# Nanobody changes at the surface of a Leptospira anti-anti-sigma factor

A serine near the start of a helix is the most distinctive residue of this site, ringed in the starting model by both polar and hydrophobic nanobody side chains. The target is an anti-anti-sigma factor from an unclassified Leptospira, possibly one domain of it. All structures and changes in binding described here come from computation, not measurement.

Target: MLVEFIQENDHLLISIMDDIMMDNSREFYIEFERIFVDERVSVKTLSLNFGEVRFMDSSGIGAIIKCTNKVKEEGINIIVFNLNKTLYSVFRLSGLQNILETLELDTFRERFPEFKPYLSKYND

Starting nanobody: QVQLVESGGGLAKPGGSLRLSCVATGTIVSINFVGWYRQAPGKDRELVAEILTEDVINYADSVKGRFTISRDDAKNAVYLQMSDLKSEDTAVYYCNIIVFEVGGKTVDEYNYWGQGTRVTVSS

Predicted starting complex, target first:
């Protein structure tokens, strides 16, 4: 499974469990879409946890854009967080942060404390 | 309506060099990511090189130190300089670009591929 998910109230947290690259970007897209199509979830906010992601190529980033565009069309707020330094720099410098709100892990945990139990593996 | 045209492929001997070019045309305001992928006979398509930002440039381990990707945004062009070619580099090479927005709006199709240019390295 390339993604795991948990929902608290109207806030869905999807954790990406591996690198996303050319060879698995289609599987990622299918798994992501299944959560929204099959679950028919009443969601106002989607957060994407990149804590397990070490690397993405442009195909992987493209899959993220495709998934998030579909979610935005439904009026759902999107947050990206827990990027490593390299991916954070890519998101910031490429302009992707202009279309996807990006938070550092500590900021995310302070803003959404209901997810702290599921993020304890990233405690230092 | 974005079109990618690759050129520069062909036959080379081991140790030789080739320079691949890719020009994007159409209604693109700006290109966000650029890359080269390749597909050898009987294998899956794989990343060769990509530019995500000015400071984040990725290469496959098999081509590090031999290939160099570059871009020219004024021409909407992407290049792959291939040096010290090996028979293992024989493949069809595909240009890839990612565009987040066209005319300031999110696009339905943001991932564009060229038709490919063949590189053959043999003695």
């Amino acid at each position: 499974m390339l993604v795991e998910f948990i929902q608290e109230n109207d806030h869905l947290l999807i954790s990406i469990m591996d690198d996303i690259m050319m060879d698995n970007s289609r599987e990622f897209y299918i798994e992501f879409e299944r959560i929204f199509v099959d679950e028919r979830v009443s969601v106002k906010t989607l957060s994407l946890n990149f804590g397990e992601v070490r690397f993405m190529d442009s195909s992987g980033i493209g899959a993220i854009i495709k998934c998030t565009n579909k979610v935005k069309e439904e009026g759902i707020n999107i947050i990206v967080f827990n990027l490593n330094k390299t991916l954070y720099s890519v998101f910031r410098l490429s302009g992707l942060q202009n279309i996807l709100e990006t938070l550092e892990l500590d900021t995310f945990r302070e803003r959404f404390p209901e997810f702290k139990p599921y993020l304890s593996k990233y405690n230092d | 309506q974005v079109q990618l045209v690759e050129s520069g492929g062909g036959l080379a001997k081991p140790g030789g060099s080739l320079r691949l070019s890719c020009v994007a045309t159409g209604t693109i305001v700006s290109i966000n990511f650029v890359g080269w992928y390749r597909q050898a006979p009987g294998k899956d398509r794989e990343l060769v090189a990509e530019i995500l930002t000015e400071d984040v440039i990725n290469y496959a381990d098999s081509v590090k130190g031999r290939f160099t990707i570059s871009r020219d945004d004024a021409k909407n062009a992407v290049y792959l300089q291939m040096s010290d070619l090996k028979s293992e580099d024989t493949a069809v090479y595909y240009c890839n670009i990612i565009v987040f927005e066209v005319g300031g709006k999110t696009v339905d199709e943001y991932n564009y591929w060229g038709q490919g240019t063949r590189v053959t390295v043999s003695s």

Numbering runs sequentially along each chain, with no antibody scheme. The serine is the target's S58. Every change is in the nanobody, and each mutant is built on and compared with the baseline, the best design so far.

## Around the serine

L52→H, in CDR2, comes out far behind in the prediction. The leucine lies against the target's S58, I61 and V90, whereas the mutant cannot be placed reliably. A polar ring probably suits this largely hydrophobic patch poorly.

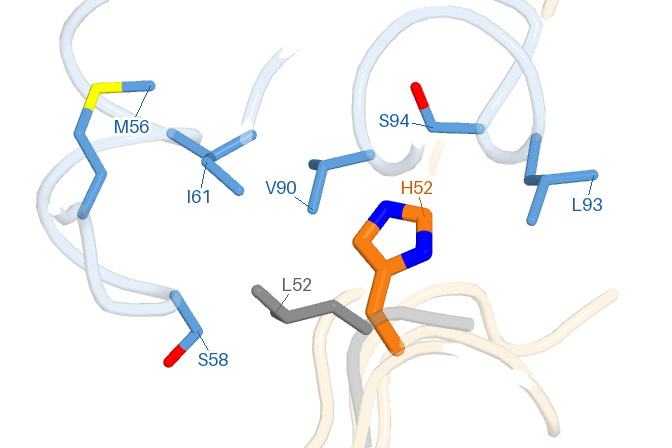
L52→H near the target's S58, I61 and V90, with the old side chain gray, the new one orange and target residues blue. Dashes in these pictures mark polar contacts in a single prediction; the text counts only contacts that most of the models share.

With N96→Q, in CDR3, the prediction is about level. The asparagine only grazes the target's S58, while the longer glutamine hydrogen-bonds to S58 and S59. The bonds may merely replace those to water, and the change is not kept.

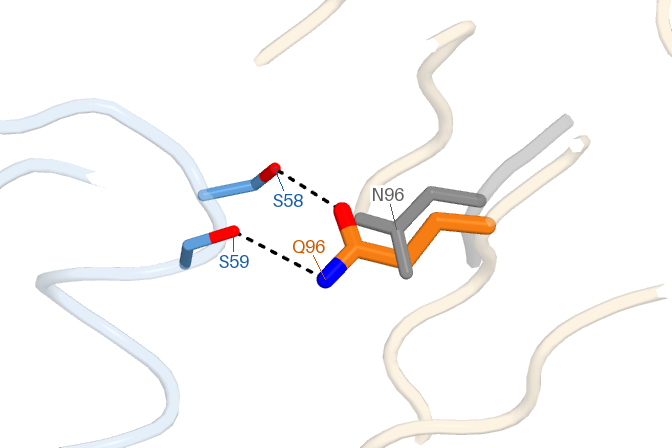
N96→Q beside the target's S58 and S59.

## The CDR1 and CDR3 loops

T106→W also finishes roughly even. The CDR3 threonine rests on the target's N69, and tryptophan extends that contact to I65 and I99. Possibly offsetting this, the nanobody's F100 leaves the target's G95 and its Y110 leaves I65. Threonine stays.

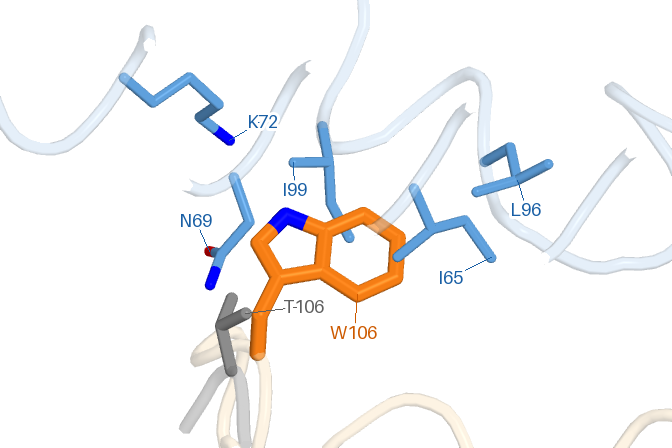
T106→W with the target's I65, N69 and I99.

N32→S/N111→S comes out far ahead in the prediction and becomes the baseline. In CDR1, N32 hydrogen-bonds to the backbone of the target's S94, while serine only brushes L93. Position 111, in CDR3, makes no lasting contact either way. The pose shifts, bringing the nanobody's V102 onto the target's G95 and its L52 onto D57. The contacts do not readily explain the gain, and neither change can be credited alone.

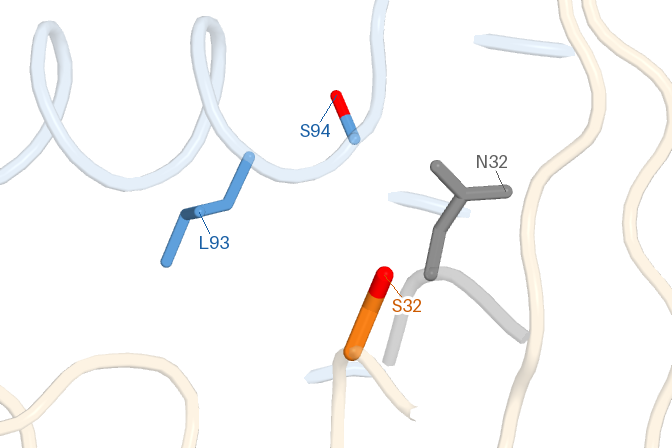
N32→S beside the target's L93 and S94.

## CDR2 and the far side of CDR3

E50→Y/V107→Y falls far behind, with no dependable pose. In the baseline, CDR2's E50 hydrogen-bonds to the side chain and backbone of the target's S58, despite the like charge of nearby D57. CDR3's V107 nestles among the target's I65, G95, L96 and I99, its backbone bonded to N69. Either bulky ring could disrupt these fits.

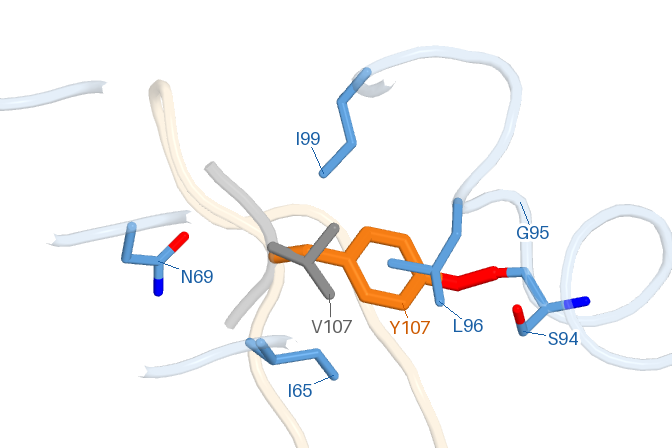
V107→Y with the target's I65, N69, L96 and I99.

K105→N, in CDR3, moves ahead in the prediction and is carried forward. Lysine scarcely reaches the target's K72 and I99, while asparagine lies against K72 and hydrogen-bonds to it. A neutral acceptor is plausibly a better neighbor for lysine than another positive charge. The nanobody's F33 also gains the target's L93.

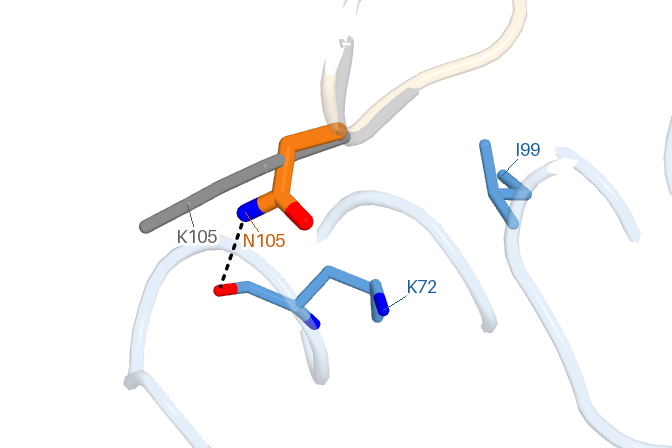
K105→N near the target's K72 and I99.

On its own, V107→Y comes out behind. Tyrosine keeps the valine's contacts, adds the target's G95 and hydrogen-bonds to the S94 backbone. However, the nanobody's V102 loses the target's G95 and N98, and its F33 trades L93 for S94. The ring seems to win contacts at its neighbors' expense.

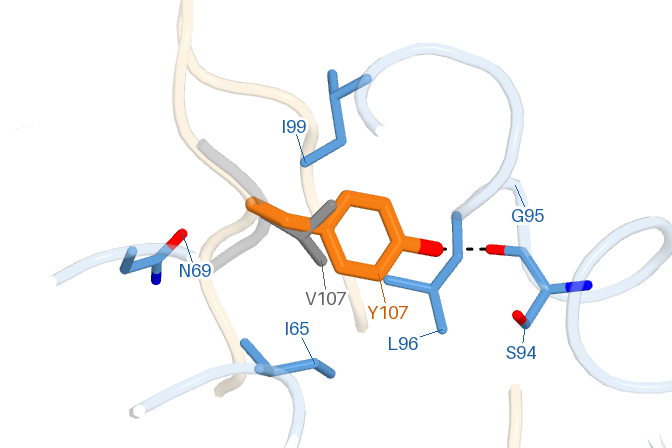
V107→Y among the target's I65, S94, G95, L96 and I99.

E50→N drops far behind and yields no trustworthy pose. Removing the charge near the target's D57 might look helpful, but the shorter amide probably cannot reproduce glutamate's hydrogen bonds to S58.

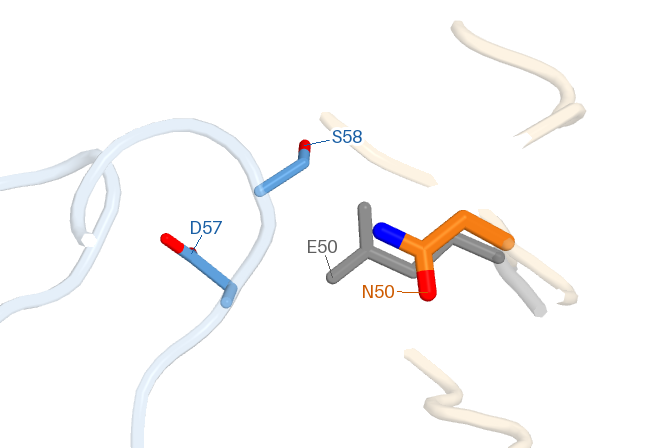
E50→N, overlaid on the earlier design's pose, with the target's D57 and S58.

## The hydrophobic center and its rim

The prediction puts F33→K/V102→A far behind. CDR1's F33 covers the target's S58, I61, V90 and L93, while CDR3's V102 touches G95 and N98. The mutant has no reliable pose. Burying a charge and trimming the valine may both contribute.

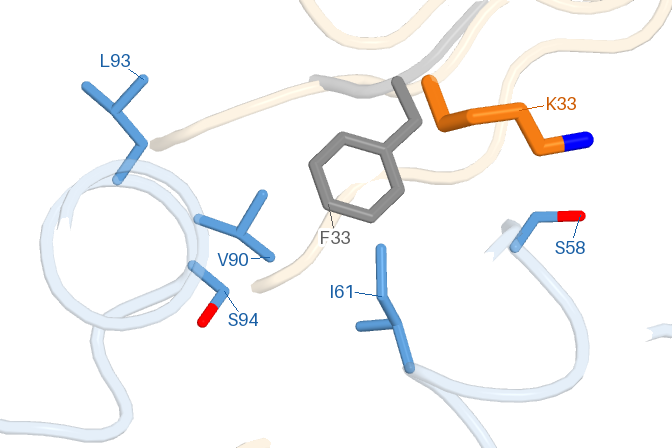
F33→K with the target's S58, I61, V90 and L93.

S30→I/F100→K likewise trails by a wide margin. In CDR1, serine grazes the target's L93 and isoleucine finds no steady partner. In CDR3, phenylalanine lies on the target's I65 and S94, whereas lysine only hydrogen-bonds to the S94 backbone. The pose shifts, and the nanobody's F33 leaves S58 and L93. Losing hydrophobic cover on I65 is a plausible cause, though untested alone.

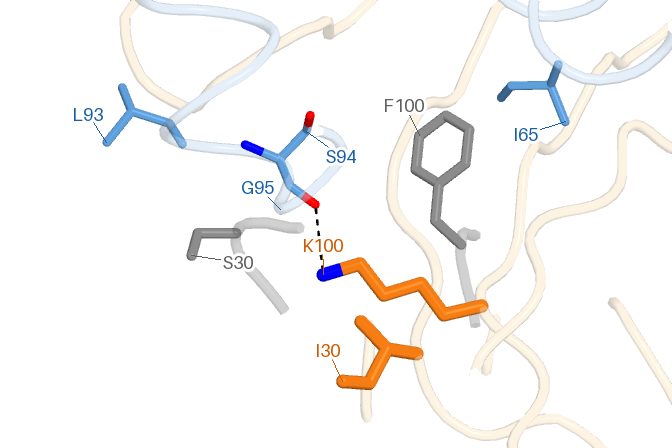
S30→I/F100→K near the target's I65, L93 and S94.

L52→E ends far behind. Leucine contacts the target's D57, S58 and V90, but glutamate touches only L93, and the nanobody's F33 loses I61, V90 and L93. Together with the histidine result, this suggests that position 52 needs a nonpolar side chain.

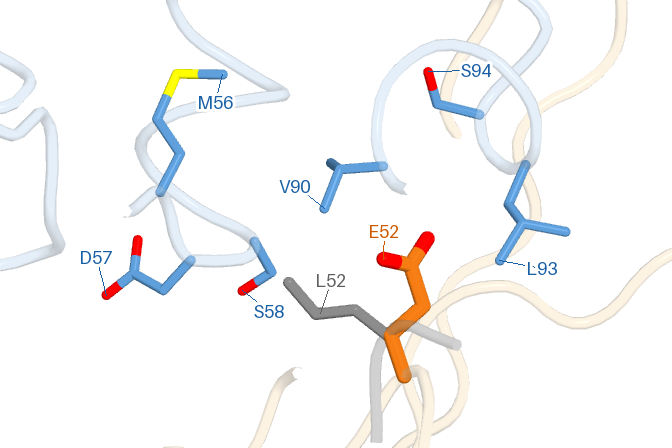
L52→E with the target's D57, S58, V90 and L93.

V56→Y/V107→R comes out far behind in the prediction. In CDR2, tyrosine retains valine's contacts with the target's T86 and V90, adding F55 and a hydrogen bond to the M56 backbone. Arginine, however, holds none of V107's contacts, and the pose shifts. The vacated hydrophobic patch is the likelier cause, but the changes are not separated.

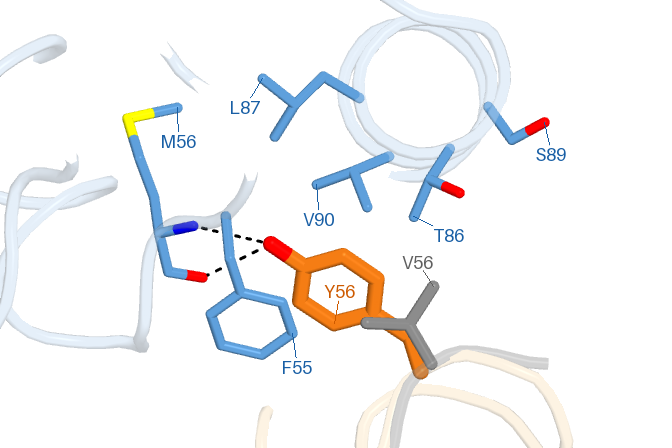
V56→Y near the target's F55, M56, T86 and V90.

V56→R/F100→L lands behind the baseline. Arginine adds the target's F55 to valine's T86 and V90 contacts, while leucine keeps I65 but loses S94. The nanobody's F33 also leaves the target's V90 and L93, as it does in the mutant with tyrosine at 56, so bulk here may unsettle it.

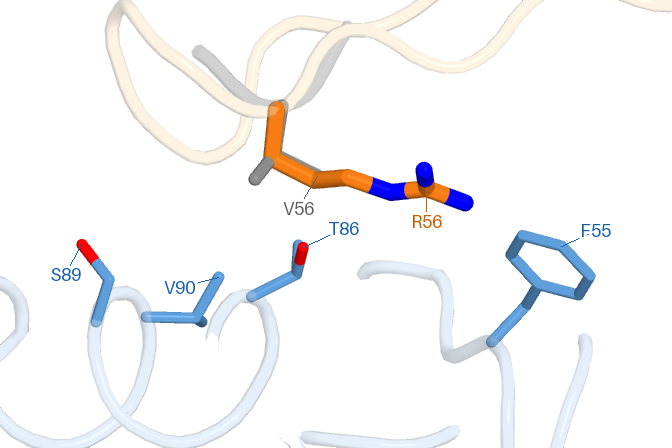
V56→R with the target's F55, T86 and V90.

For N58→R/V107→S, the prediction is far behind. The nanobody's N58, in CDR2, skims the target's M56 and D57, while arginine settles on F55. Serine at 107 preserves the backbone bond to the target's N69 and the I99 contact but gives up I65 and L96. That lost packing may matter, although the arginine could share the blame.

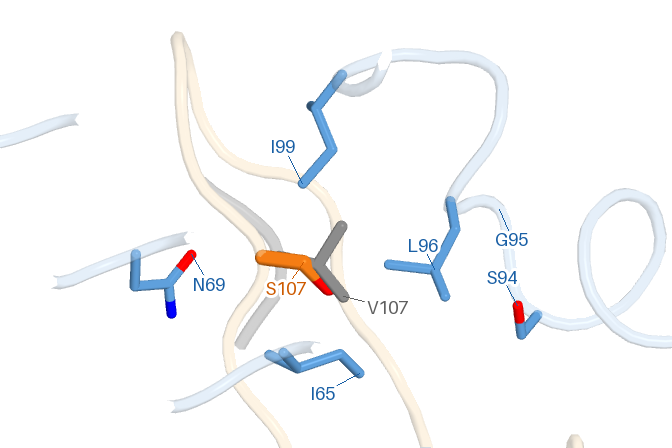
V107→S with the target's I65, N69, L96 and I99.

F100→L alone comes out ahead and joins the baseline. Leucine stays on the target's I65 and releases S94, which the nanobody's F33 picks up in place of L93. The nanobody's L52 also reaches the target's I61, and its R45 reaches M22. The smaller side chain may let its neighbors settle better. This result points to V56→R as the liability in the earlier pair.

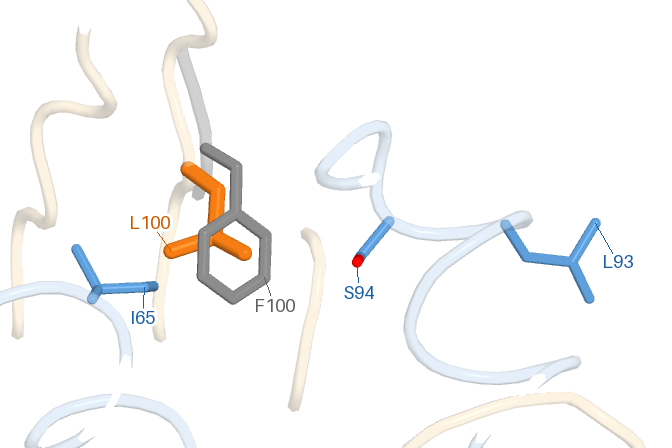
F100→L beside the target's I65 and S94.

L100→F/E101→V slips behind in the prediction. The restored phenylalanine touches the target's I61 and S94 as well as I65, but the contacts just gained by the nanobody's F33, L52 and R45 disappear. Position 101 has no stable contact as either residue. The result fits a preference for leucine, though an effect of the valine is not excluded.

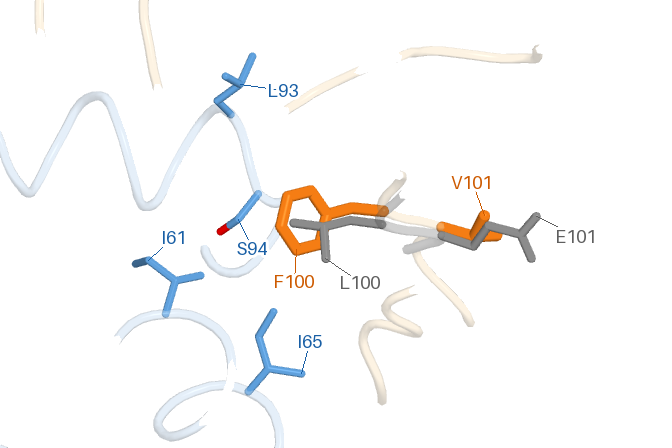
L100→F/E101→V near the target's I61, I65 and S94.

## Polar side chains in CDR2 and CDR3

T53→D/N105→V comes out far behind. CDR2's threonine rests on the target's V90 and L93. Aspartate keeps L93 and hydrogen-bonds to S89 but loses V90, while valine at 105 abandons the target's K72. Each side chain seems mismatched to its surroundings, and their shares of the loss are unknown.

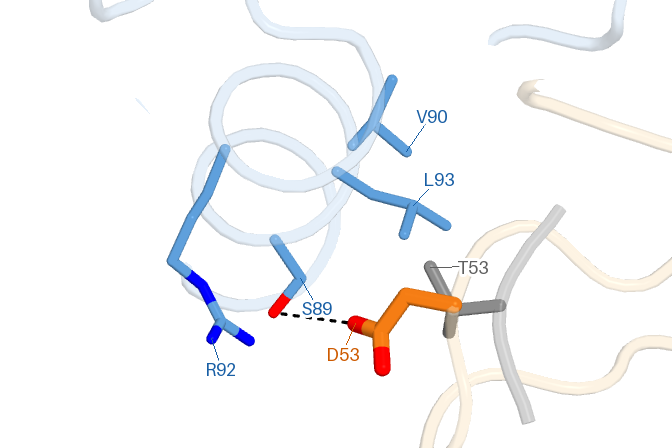
T53→D with the target's S89, V90 and L93.

E50→D falls behind in the prediction. Aspartate still sits near the like charge of the target's D57 and bonds to the S58 backbone, but it loses the bond to the S58 side chain and the packing on both residues. As with asparagine, the shorter reach is the likely problem.

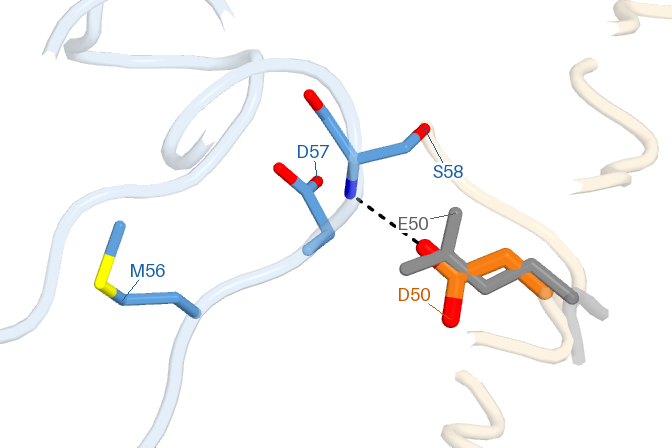
E50→D beside the target's D57 and S58.

## What the target favors

The best design carries N32→S/F100→L/K105→N/N111→S. It comes out far ahead of the start in the prediction, with a confidently modelled interface.

Final nanobody: QVQLVESGGGLAKPGGSLRLSCVATGTIVSISFVGWYRQAPGKDRELVAEILTEDVINYADSVKGRFTISRDDAKNAVYLQMSDLKSEDTAVYYCNIIVLEVGGNTVDEYSYWGQGTRVTVSS

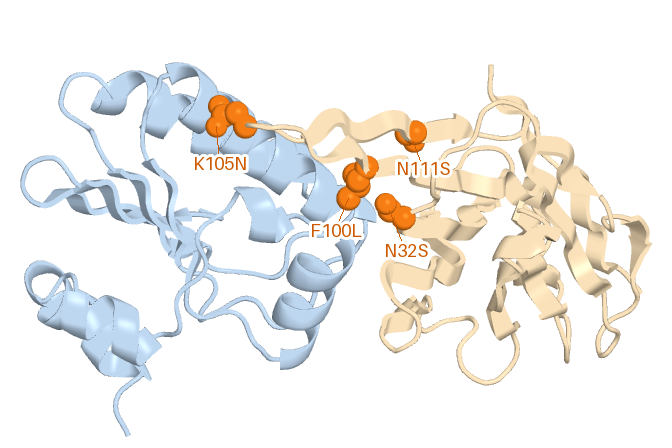
The final complex, with the target pale blue, the nanobody pale orange and side chains that differ from the start as orange spheres.

The predictions favor glutamate at nanobody position 50, long enough to bond to both the side chain and backbone of the target's S58, even with D57 nearby. Framework Y37 also bonds to that serine and, with R45, lies on the target's M22.

Over the target's I61, V90 and L93, the favored surface is largely nonpolar, formed by the nanobody's F33, L52, T53 and V56. Leucine at 52 is directly supported, while evidence for the others comes from paired changes. In CDR3, the predictions prefer modest hydrophobic side chains: leucine at 100 against the target's I65, and valine at 107 against I65, L96 and I99. At 105, neutral asparagine is favored over lysine beside the target's K72. Serines at 32 and 111 are supported only as a pair.

The predictions argue against shortening E50, placing polar or charged groups on the hydrophobic patches, and adding bulk at 56, 100 or 107. Extra contacts or hydrogen bonds alone do not ensure better predicted binding, particularly when neighboring residues lose theirs.